User: The target is a bacterial plasmid stabilization protein: MKKVIFLPQAEQEMNQAAIFYDKHRQGLGREFLSMIKKGTDAISINPISYPIQRNGIRRILVGRFPYGIMYCDEEEQIVVIAVMHLHRAPDYWIHRVSEQASEYR

The starting antibody Fv, with its heavy chain (HC) and light chain (LC) each numbered sequentially, is: VH: EVQLVESGGGLVKPGGSLKLSCTASGFTFRKYNMSWVRQTPEKRLEWVAFINAKGDITYYPDTVKGRFTISRDNAENTLYLQMSSLKSEDTAIYYCARLRRSIFDYWGLGTTLTVSS VL: DIQMTQSPSSLSASLGGRVTITCKASQDIGKFVAWYQHKPGKGPRLLIHYADKLRPGIPSRFSGSGSGRDYSFSISNLEPEDVATYYCLQSLGPLSFGAGTKLELK

Folding the sequences together gives this model.
Amino acid sequence: MKKVIFLPQAEQEMNQAAIFYDKHRQGLGREFLSMIKKGTDAISINPISYPIQRNGIRRILVGRFPYGIMYCDEEEQIVVIAVMHLHRAPDYWIHRVSEQASEYR
Amino acid sequence: EVQLVESGGGLVKPGGSLKLSCTASGFTFRKYNMSWVRQTPEKRLEWVAFINAKGDITYYPDTVKGRFTISRDNAENTLYLQMSSLKSEDTAIYYCARLRRSIFDYWGLGTTLTVSS
Amino acid sequence: DIQMTQSPSSLSASLGGRVTITCKASQDIGKFVAWYQHKPGKGPRLLIHYADKLRPGIPSRFSGSGSGRDYSFSISNLEPEDVATYYCLQSLGPLSFGAGTKLELK
Repeated sequence: MKKVIFLPQAEQEMNQAAIFYDKHRQGLGREFLSMIKKGTDAISINPISYPIQRNGIRRILVGRFPYGIMYCDEEEQIVVIAVMHLHRAPDYWIHRVSEQASEYR
Repeated sequence: EVQLVESGGGLVKPGGSLKLSCTASGFTFRKYNMSWVRQTPEKRLEWVAFINAKGDITYYPDTVKGRFTISRDNAENTLYLQMSSLKSEDTAIYYCARLRRSIFDYWGLGTTLTVSS
Repeated sequence: DIQMTQSPSSLSASLGGRVTITCKASQDIGKFVAWYQHKPGKGPRLLIHYADKLRPGIPSRFSGSGSGRDYSFSISNLEPEDVATYYCLQSLGPLSFGAGTKLELK
């Protein structure tokens, strides 16, 4: 199982989505985060199972929510580069590719 | 010390072409994403091209997509910008910039492109 | 795409004074804001990242703050070397700058 690491922008998008869903119904944000966790667990087990969207960047759909987890499968880790609402421009996250989460510390 | 040195600017007629170069030193060039950013005569800064460290992922805003091509030679520590179908709106100072944390942490001094009849 | 509305476009202040420049984003950008100083004949210089984190080597009289859509940049104890144009940059989406603020001394 590979370690899954979020870029700060992806974490921000995940948190903002959870806040948005909690405003619609208390507890819905927790359900969203649970589906994110299921997605990251799935890619941790088998990172190559999900379709490449662009040049090695893959997407897993977040169950029951209109979101995808955009990630790169690296040699020793998986990097989540976006938690993307599916109606956004498909490559708004492109400048984040090849960044290392350790440089944000 | 990180250094980025742009070259290749000049005067070009509308519809013409020009290739800019940027030579990098003082860091491991192949490990960093790179960009071109331009400053217009109105002093606005615009992101015009992106290339990842490996060189296999590129991005362009709609204003230049199809006309500009960013590339890199990691063996020569050099970044390029091929510009074609140039317009007067492309007149600017063009900066080579290094990306870290999704922002530009080092910039060159710039090279000037003037597009004029 | 995310737009950054920077104000004012220019300002004039006295040596030793304090100025504040603002940027408003078209959406919540989660503190993914950097501030740059630009002098003619040089490349822009990164001063602040993540809204309020001062780059090593930058004097502490430069500061930033903000959250959500609203961000501020301040210079205290103004010195002659601070004459420059200042820009904000958002980095949550495709990179985009504010229009710039030209700072002059009285």

Advisor: All structures and binding effects here are computed, and none is measured.

User: The first round is LC S91W, in CDR-L3, where the serine's backbone hydrogen-bonds to target H95. What happens?

Advisor: The mutation is predicted to be harmful. Tryptophan keeps that bond and packs against target Q9, and HC D56 gains contact with target N55, but HC S102 loses its backbone bond to target E99. The large ring may crowd the neighboring loop. The starting design remains the current lead.

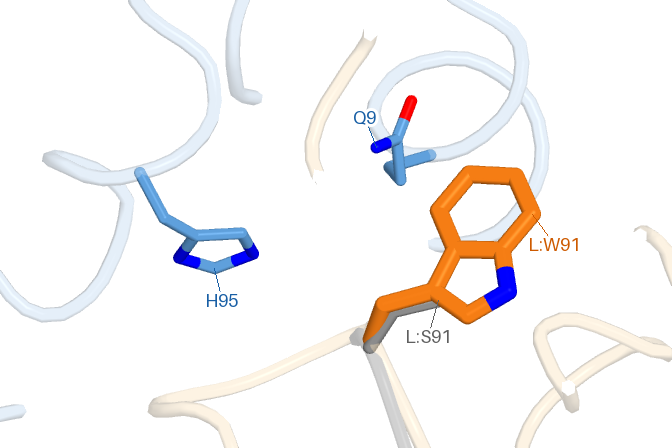
LC S91W beside target Q9 and H95, with the old side chain gray, the new one orange and target residues blue. The close-ups each come from a single predicted structure, whose polar contacts are dashed; the discussion ignores those that don't recur across predictions.

User: What about LC Q27S with LC D28E, in CDR-L1? The glutamine has no steady target contact, and the aspartate only grazes target Q12 and Q16.

Advisor: This pair is predicted to be helpful and becomes the current lead. LC S27 stays clear of the target, while LC E28 packs against target Q16. Glutamate's longer reach may contribute, though neither mutation is tested alone.

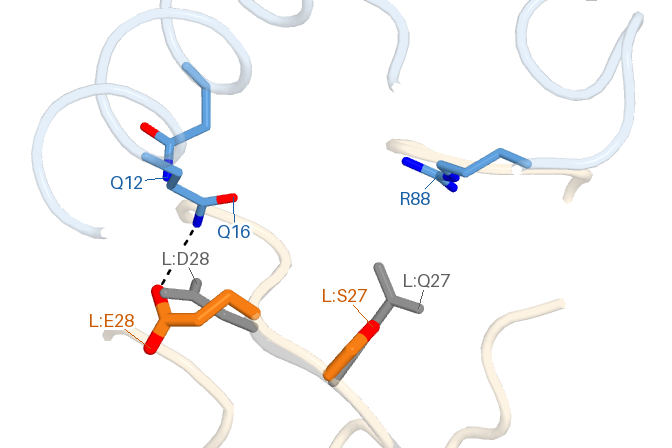
LC D28E and LC Q27S with target Q12, Q16 and R88.

User: HC R101, in CDR-H3, packs against target E103 and Y104 and hydrogen-bonds to both. How does HC R101P fare?

Advisor: Proline is predicted to be very harmful, and no reliable binding pose emerges. It lacks both arginine's long, charged side chain and a backbone NH, and it probably constrains the loop too.

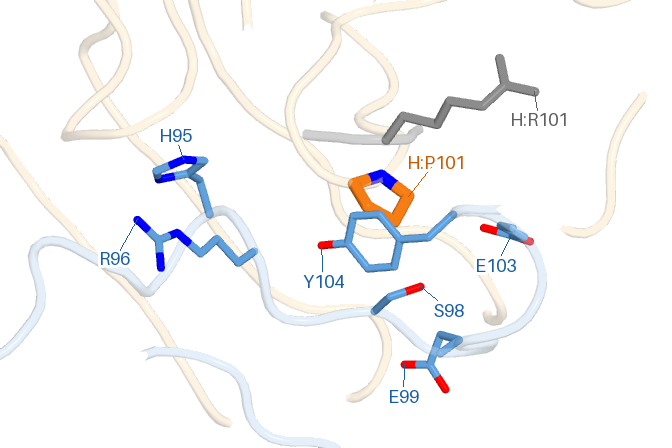
HC R101P near target E99, E103 and Y104.

User: Next is LC F32L, in CDR-L1, where the ring rests on target P8, Q9 and Q12.

Advisor: Leucine is predicted to be helpful, so the current lead takes it. It keeps target P8 and Q9 but lets go of Q12. HC L99 now packs on target H95, and HC S102 hydrogen-bonds to that histidine's backbone, while HC F50 and HC T58 lose contacts. The smaller side chain may let CDR-H3 settle closer.

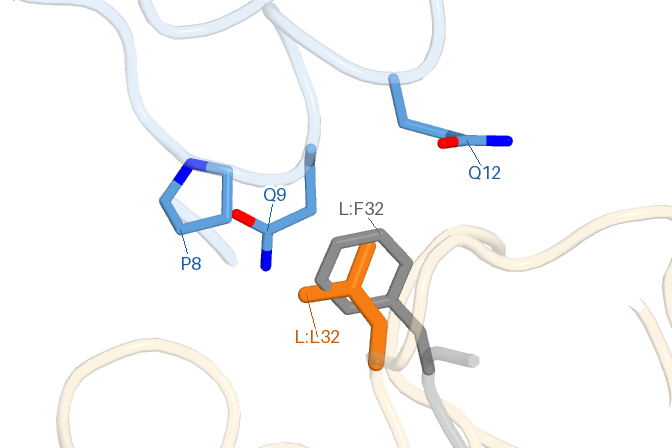
LC F32L with target P8, Q9 and Q12.

User: And HC Y32K with LC L92T? The tyrosine brushes target E99. The leucine packs on target Q9 and Q12, and its backbone bonds to target R96.

Advisor: Together they are predicted to be very harmful, leaving the binder without a convincing placement. Shorter, more polar threonine may cover the target's glutamines poorly, but the lysine could also be responsible.

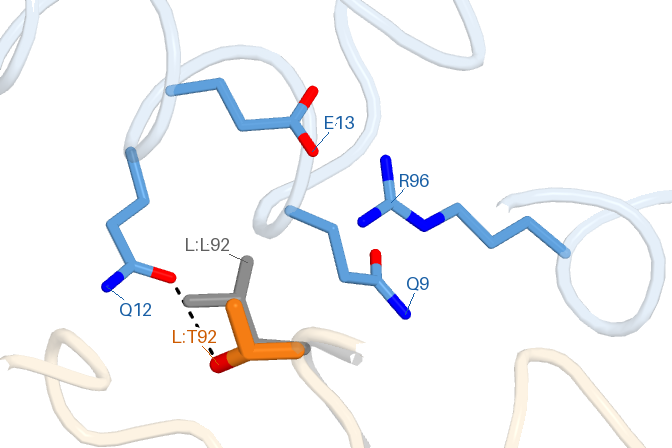
LC L92T with target Q9, Q12, E13 and R96.

User: This round combines HC S102N, LC Y50F and LC L95M. The serine hydrogen-bonds to target Q9 and H95, the tyrosine lies against target P8, and the leucine against target H95.

Advisor: The combination is predicted to be highly harmful, with no dependable model of the complex. Two of the mutations border target H95, so disturbing its surroundings is a plausible cause, though no single change can be blamed.

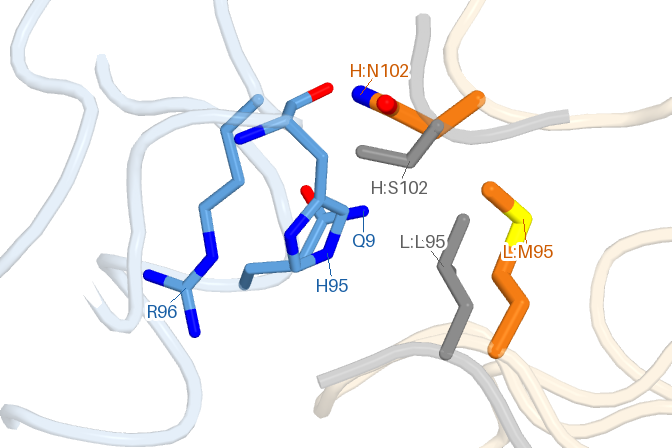
HC S102N and LC L95M around target Q9, H95 and R96.

User: HC T58 only skims target R54, and LC G30 skims target Q12. What do HC T58R and LC G30E do?

Advisor: Their effect is predicted to be very harmful. The arginine finds no steady partner, the glutamate still hardly meets target Q12, and LC E28 gains a backbone bond to that glutamine. These contacts don't explain the drop. Placing arginine near target R54 or losing glycine's flexibility might.

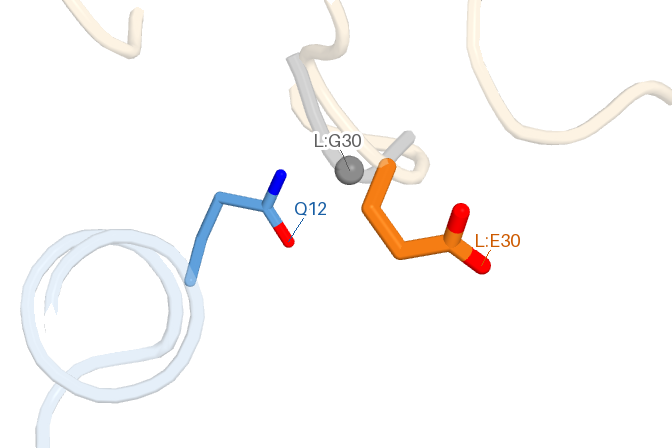
LC G30E beside target Q12.

User: LC P94, in CDR-L3, packs against target Y92. What comes of LC P94E?

Advisor: It is predicted to be harmless but brings no gain, so the current lead keeps proline. Glutamate makes no lasting target contact, while HC T58 regains a backbone bond to target R54. Proline's packing seems dispensable.

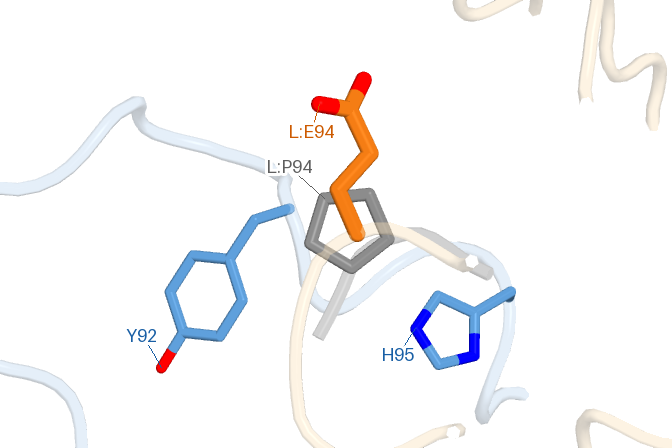
LC P94E with target Y92 and H95.

User: And LC P94Y, replacing that same proline against target Y92?

Advisor: Tyrosine is predicted to be helpful and joins the current lead. It packs against target A89, D91 and Y92 and hydrogen-bonds to D91. A broad ring tipped with a hydroxyl probably suits this patch, which offers both a packing surface and a carboxylate.

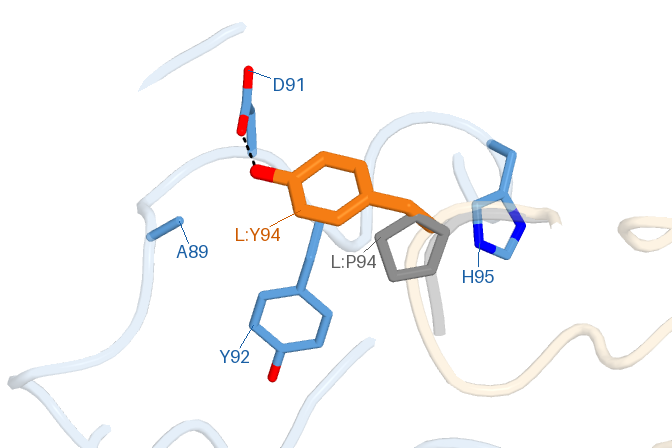
LC P94Y with target A89, D91, Y92 and H95.

User: Now take HC K31A, HC F50N and LC L32F. The lysine grazes target E99, the phenylalanine packs on target I94 and H95, and the leucine on target P8 and Q9.

Advisor: This set is predicted to be severely harmful, and the binder shifts. Alanine has no steady contact, asparagine hardly reaches target H95, and LC F32 recovers target Q12. HC W47 and HC L99 both come away from target H95, and LC E28 from target Q16. Removing the ring at HC 50 may undermine the histidine's enclosure, although the set also undoes an earlier gain at LC 32.

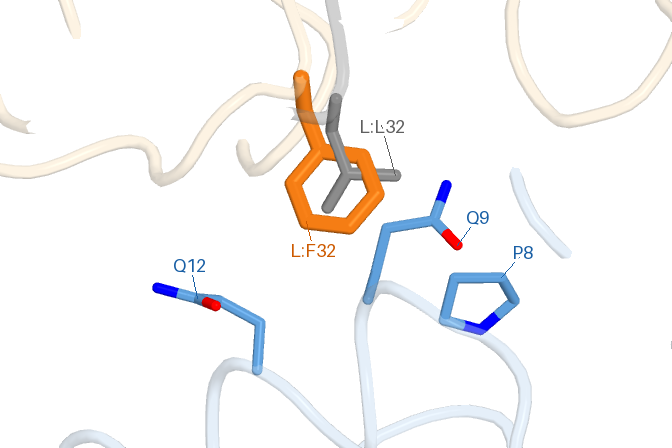
LC L32F with target P8, Q9 and Q12.

User: What about LC G30D with LC Y94L? The glycine just brushes target Q12, while the tyrosine covers target A89, D91 and Y92 and bonds to D91.

Advisor: The pair is predicted to be very harmful. Aspartate packs on target Q12, but LC E28 loses target Q16. Leucine retains only target Y92 and has no hydroxyl to bond with. Giving up the tyrosine probably costs something, and replacing the glycine may too.

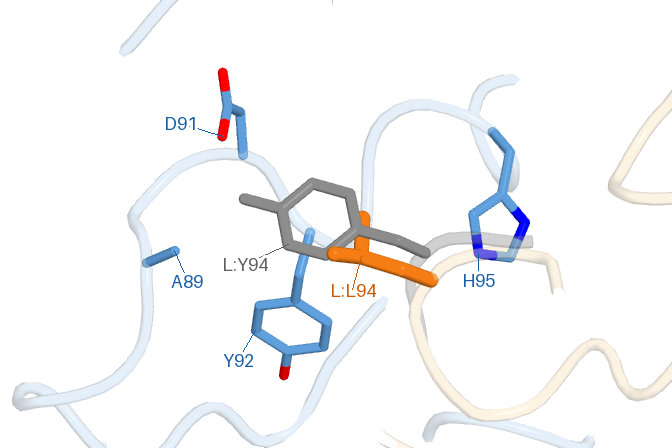
LC Y94L with target A89, D91, Y92 and H95.

User: The next round pairs HC R30N with HC S102N. The arginine has no regular target contact, and the serine hydrogen-bonds to target Q9 and H95.

Advisor: These are predicted to be strongly harmful. HC N30 remains out of contact. HC N102 packs on target H95, R96 and Y104 and bonds to Y104, but the serine's bonds vanish. HC L99 also leaves target H95, though CDR-H2 gains contacts. Asparagine may be too large here, but it is never tested alone.

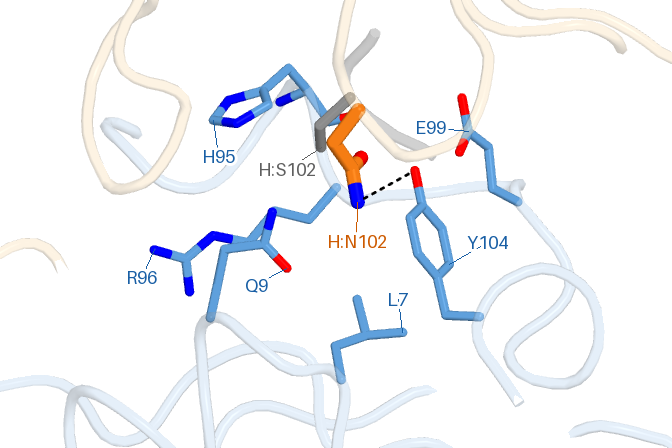
HC S102N among target Q9, H95, R96 and Y104.

User: How about HC S102G with LC S91D? The HC serine bonds to target Q9 and H95, and the LC serine's backbone to target Q9.

Advisor: This combination is predicted to be harmless, about level with the current lead, which stays. Glycine only skims target Q9 and H95. Aspartate's backbone bonds to target H95, while LC G93 loses its bond there. HC F50, HC D56 and LC L32 gain packing, which may offset the losses. The hydroxyl at HC 102 appears nonessential in this setting.

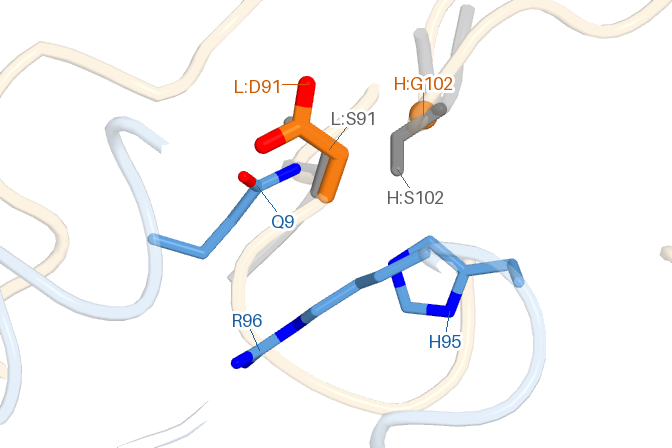
HC S102G and LC S91D with target Q9, H95 and R96.

User: Suppose HC S102G comes with LC L95F instead. Again the serine bonds to target Q9 and H95, and the leucine packs on H95.

Advisor: That pairing is predicted to be very harmful, yielding no trustworthy pose. Since glycine is tolerated in the previous round, suspicion falls on phenylalanine crowding target H95. However, that tolerance might depend on LC S91D.

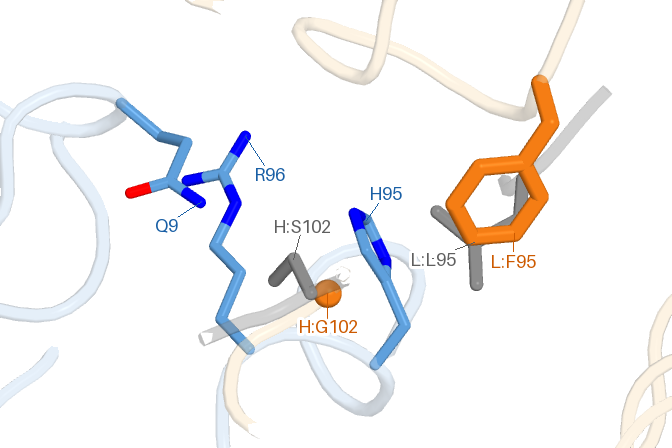
HC S102G and LC L95F with target Q9, H95 and R96.

User: What does LC G30S do alone, where glycine scarcely meets target Q12?

Advisor: Even this small mutation is predicted to be very harmful. Serine packs on target Q12 and hydrogen-bonds to it, and LC E28 gains packing there too, so the contacts don't account for the result. Every design replacing this glycine fares badly, suggesting that the loop needs a backbone shape that glycine adopts most easily.

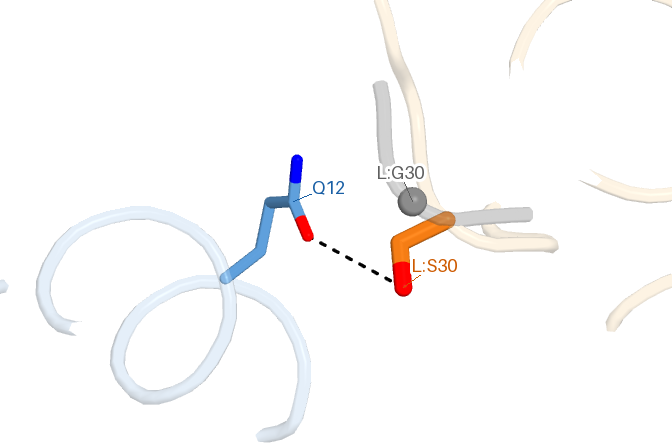
LC G30S beside target Q12.

User: Consider HC I57L, LC E28D and LC S91N. The isoleucine packs on target N55 and I94, the glutamate on target Q16, and the serine's backbone bonds to target Q9.

Advisor: The trio is predicted to be helpful and becomes the current lead. Leucine keeps both contacts and adds target V97. The restored aspartate hydrogen-bonds to target Q12 while packing on Q16, and asparagine preserves the backbone bond to target Q9. HC D56 gains bonds to target N55 and HC N33 packs on target E99, though HC L99 loses target H95. Better hydrophobic fit and added polar bonds may both contribute, but the credit cannot be divided.

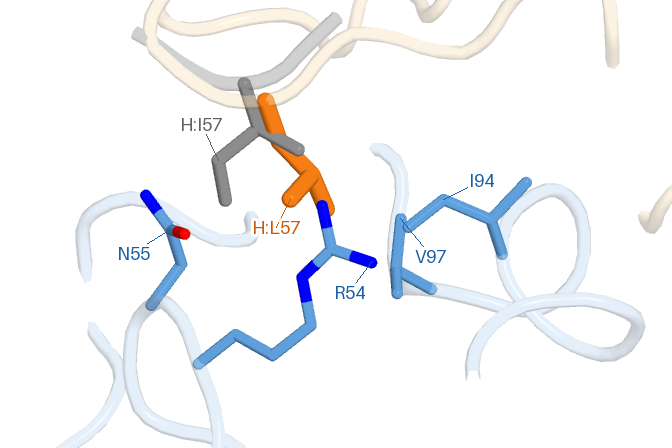
HC I57L with target R54, N55, I94 and V97.

User: Which design is best overall?

Advisor: That last one, which is predicted to bind far better than the start, with a confidently modelled interface. It carries HC I57L and LC Q27S, F32L, S91N and P94Y, with LC 28 back to aspartate.

Its sequence is: VH: EVQLVESGGGLVKPGGSLKLSCTASGFTFRKYNMSWVRQTPEKRLEWVAFINAKGDLTYYPDTVKGRFTISRDNAENTLYLQMSSLKSEDTAIYYCARLRRSIFDYWGLGTTLTVSS VL: DIQMTQSPSSLSASLGGRVTITCKASSDIGKLVAWYQHKPGKGPRLLIHYADKLRPGIPSRFSGSGSGRDYSFSISNLEPEDVATYYCLQNLGYLSFGAGTKLELK

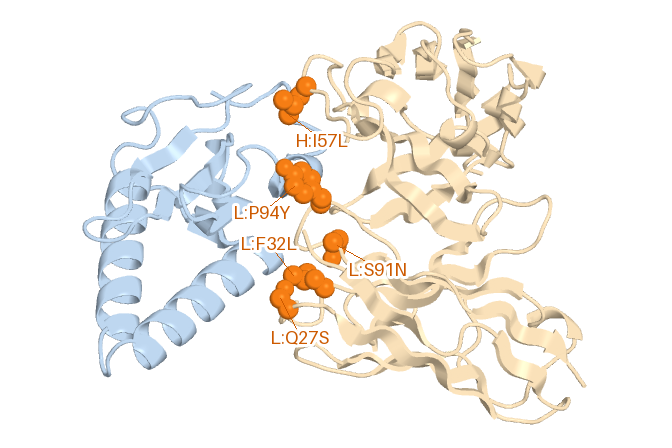
The final complex, with the target pale blue, the binder pale orange and side chains that differ from the start as orange spheres.

User: What does this target want from a binder?

Advisor: The predictions favor a snug enclosure for target H95, built from aromatic HC W47 and F50, aliphatic LC L95, a small residue at HC 102 and the backbone of LC G93. Nearby, they favor tyrosine at LC 94 for target A89, D91 and Y92. HC Y59 and L57 cover target I94, while polar HC D56 and N33 bond to target N55 and the V97 backbone.

Along the target helix bearing P8, Q9 and Q12, the preference is for leucines at LC 32 and 92, an acidic residue at LC 28 and a modest polar one at LC 91.

They disfavor proline in place of HC R101, tryptophan at LC 91 and all the replacements tried for LC G30. Less certainly, since these mutations come only in combinations, they argue against asparagine at HC 50 or 102, threonine at LC 92, and methionine or phenylalanine at LC 95.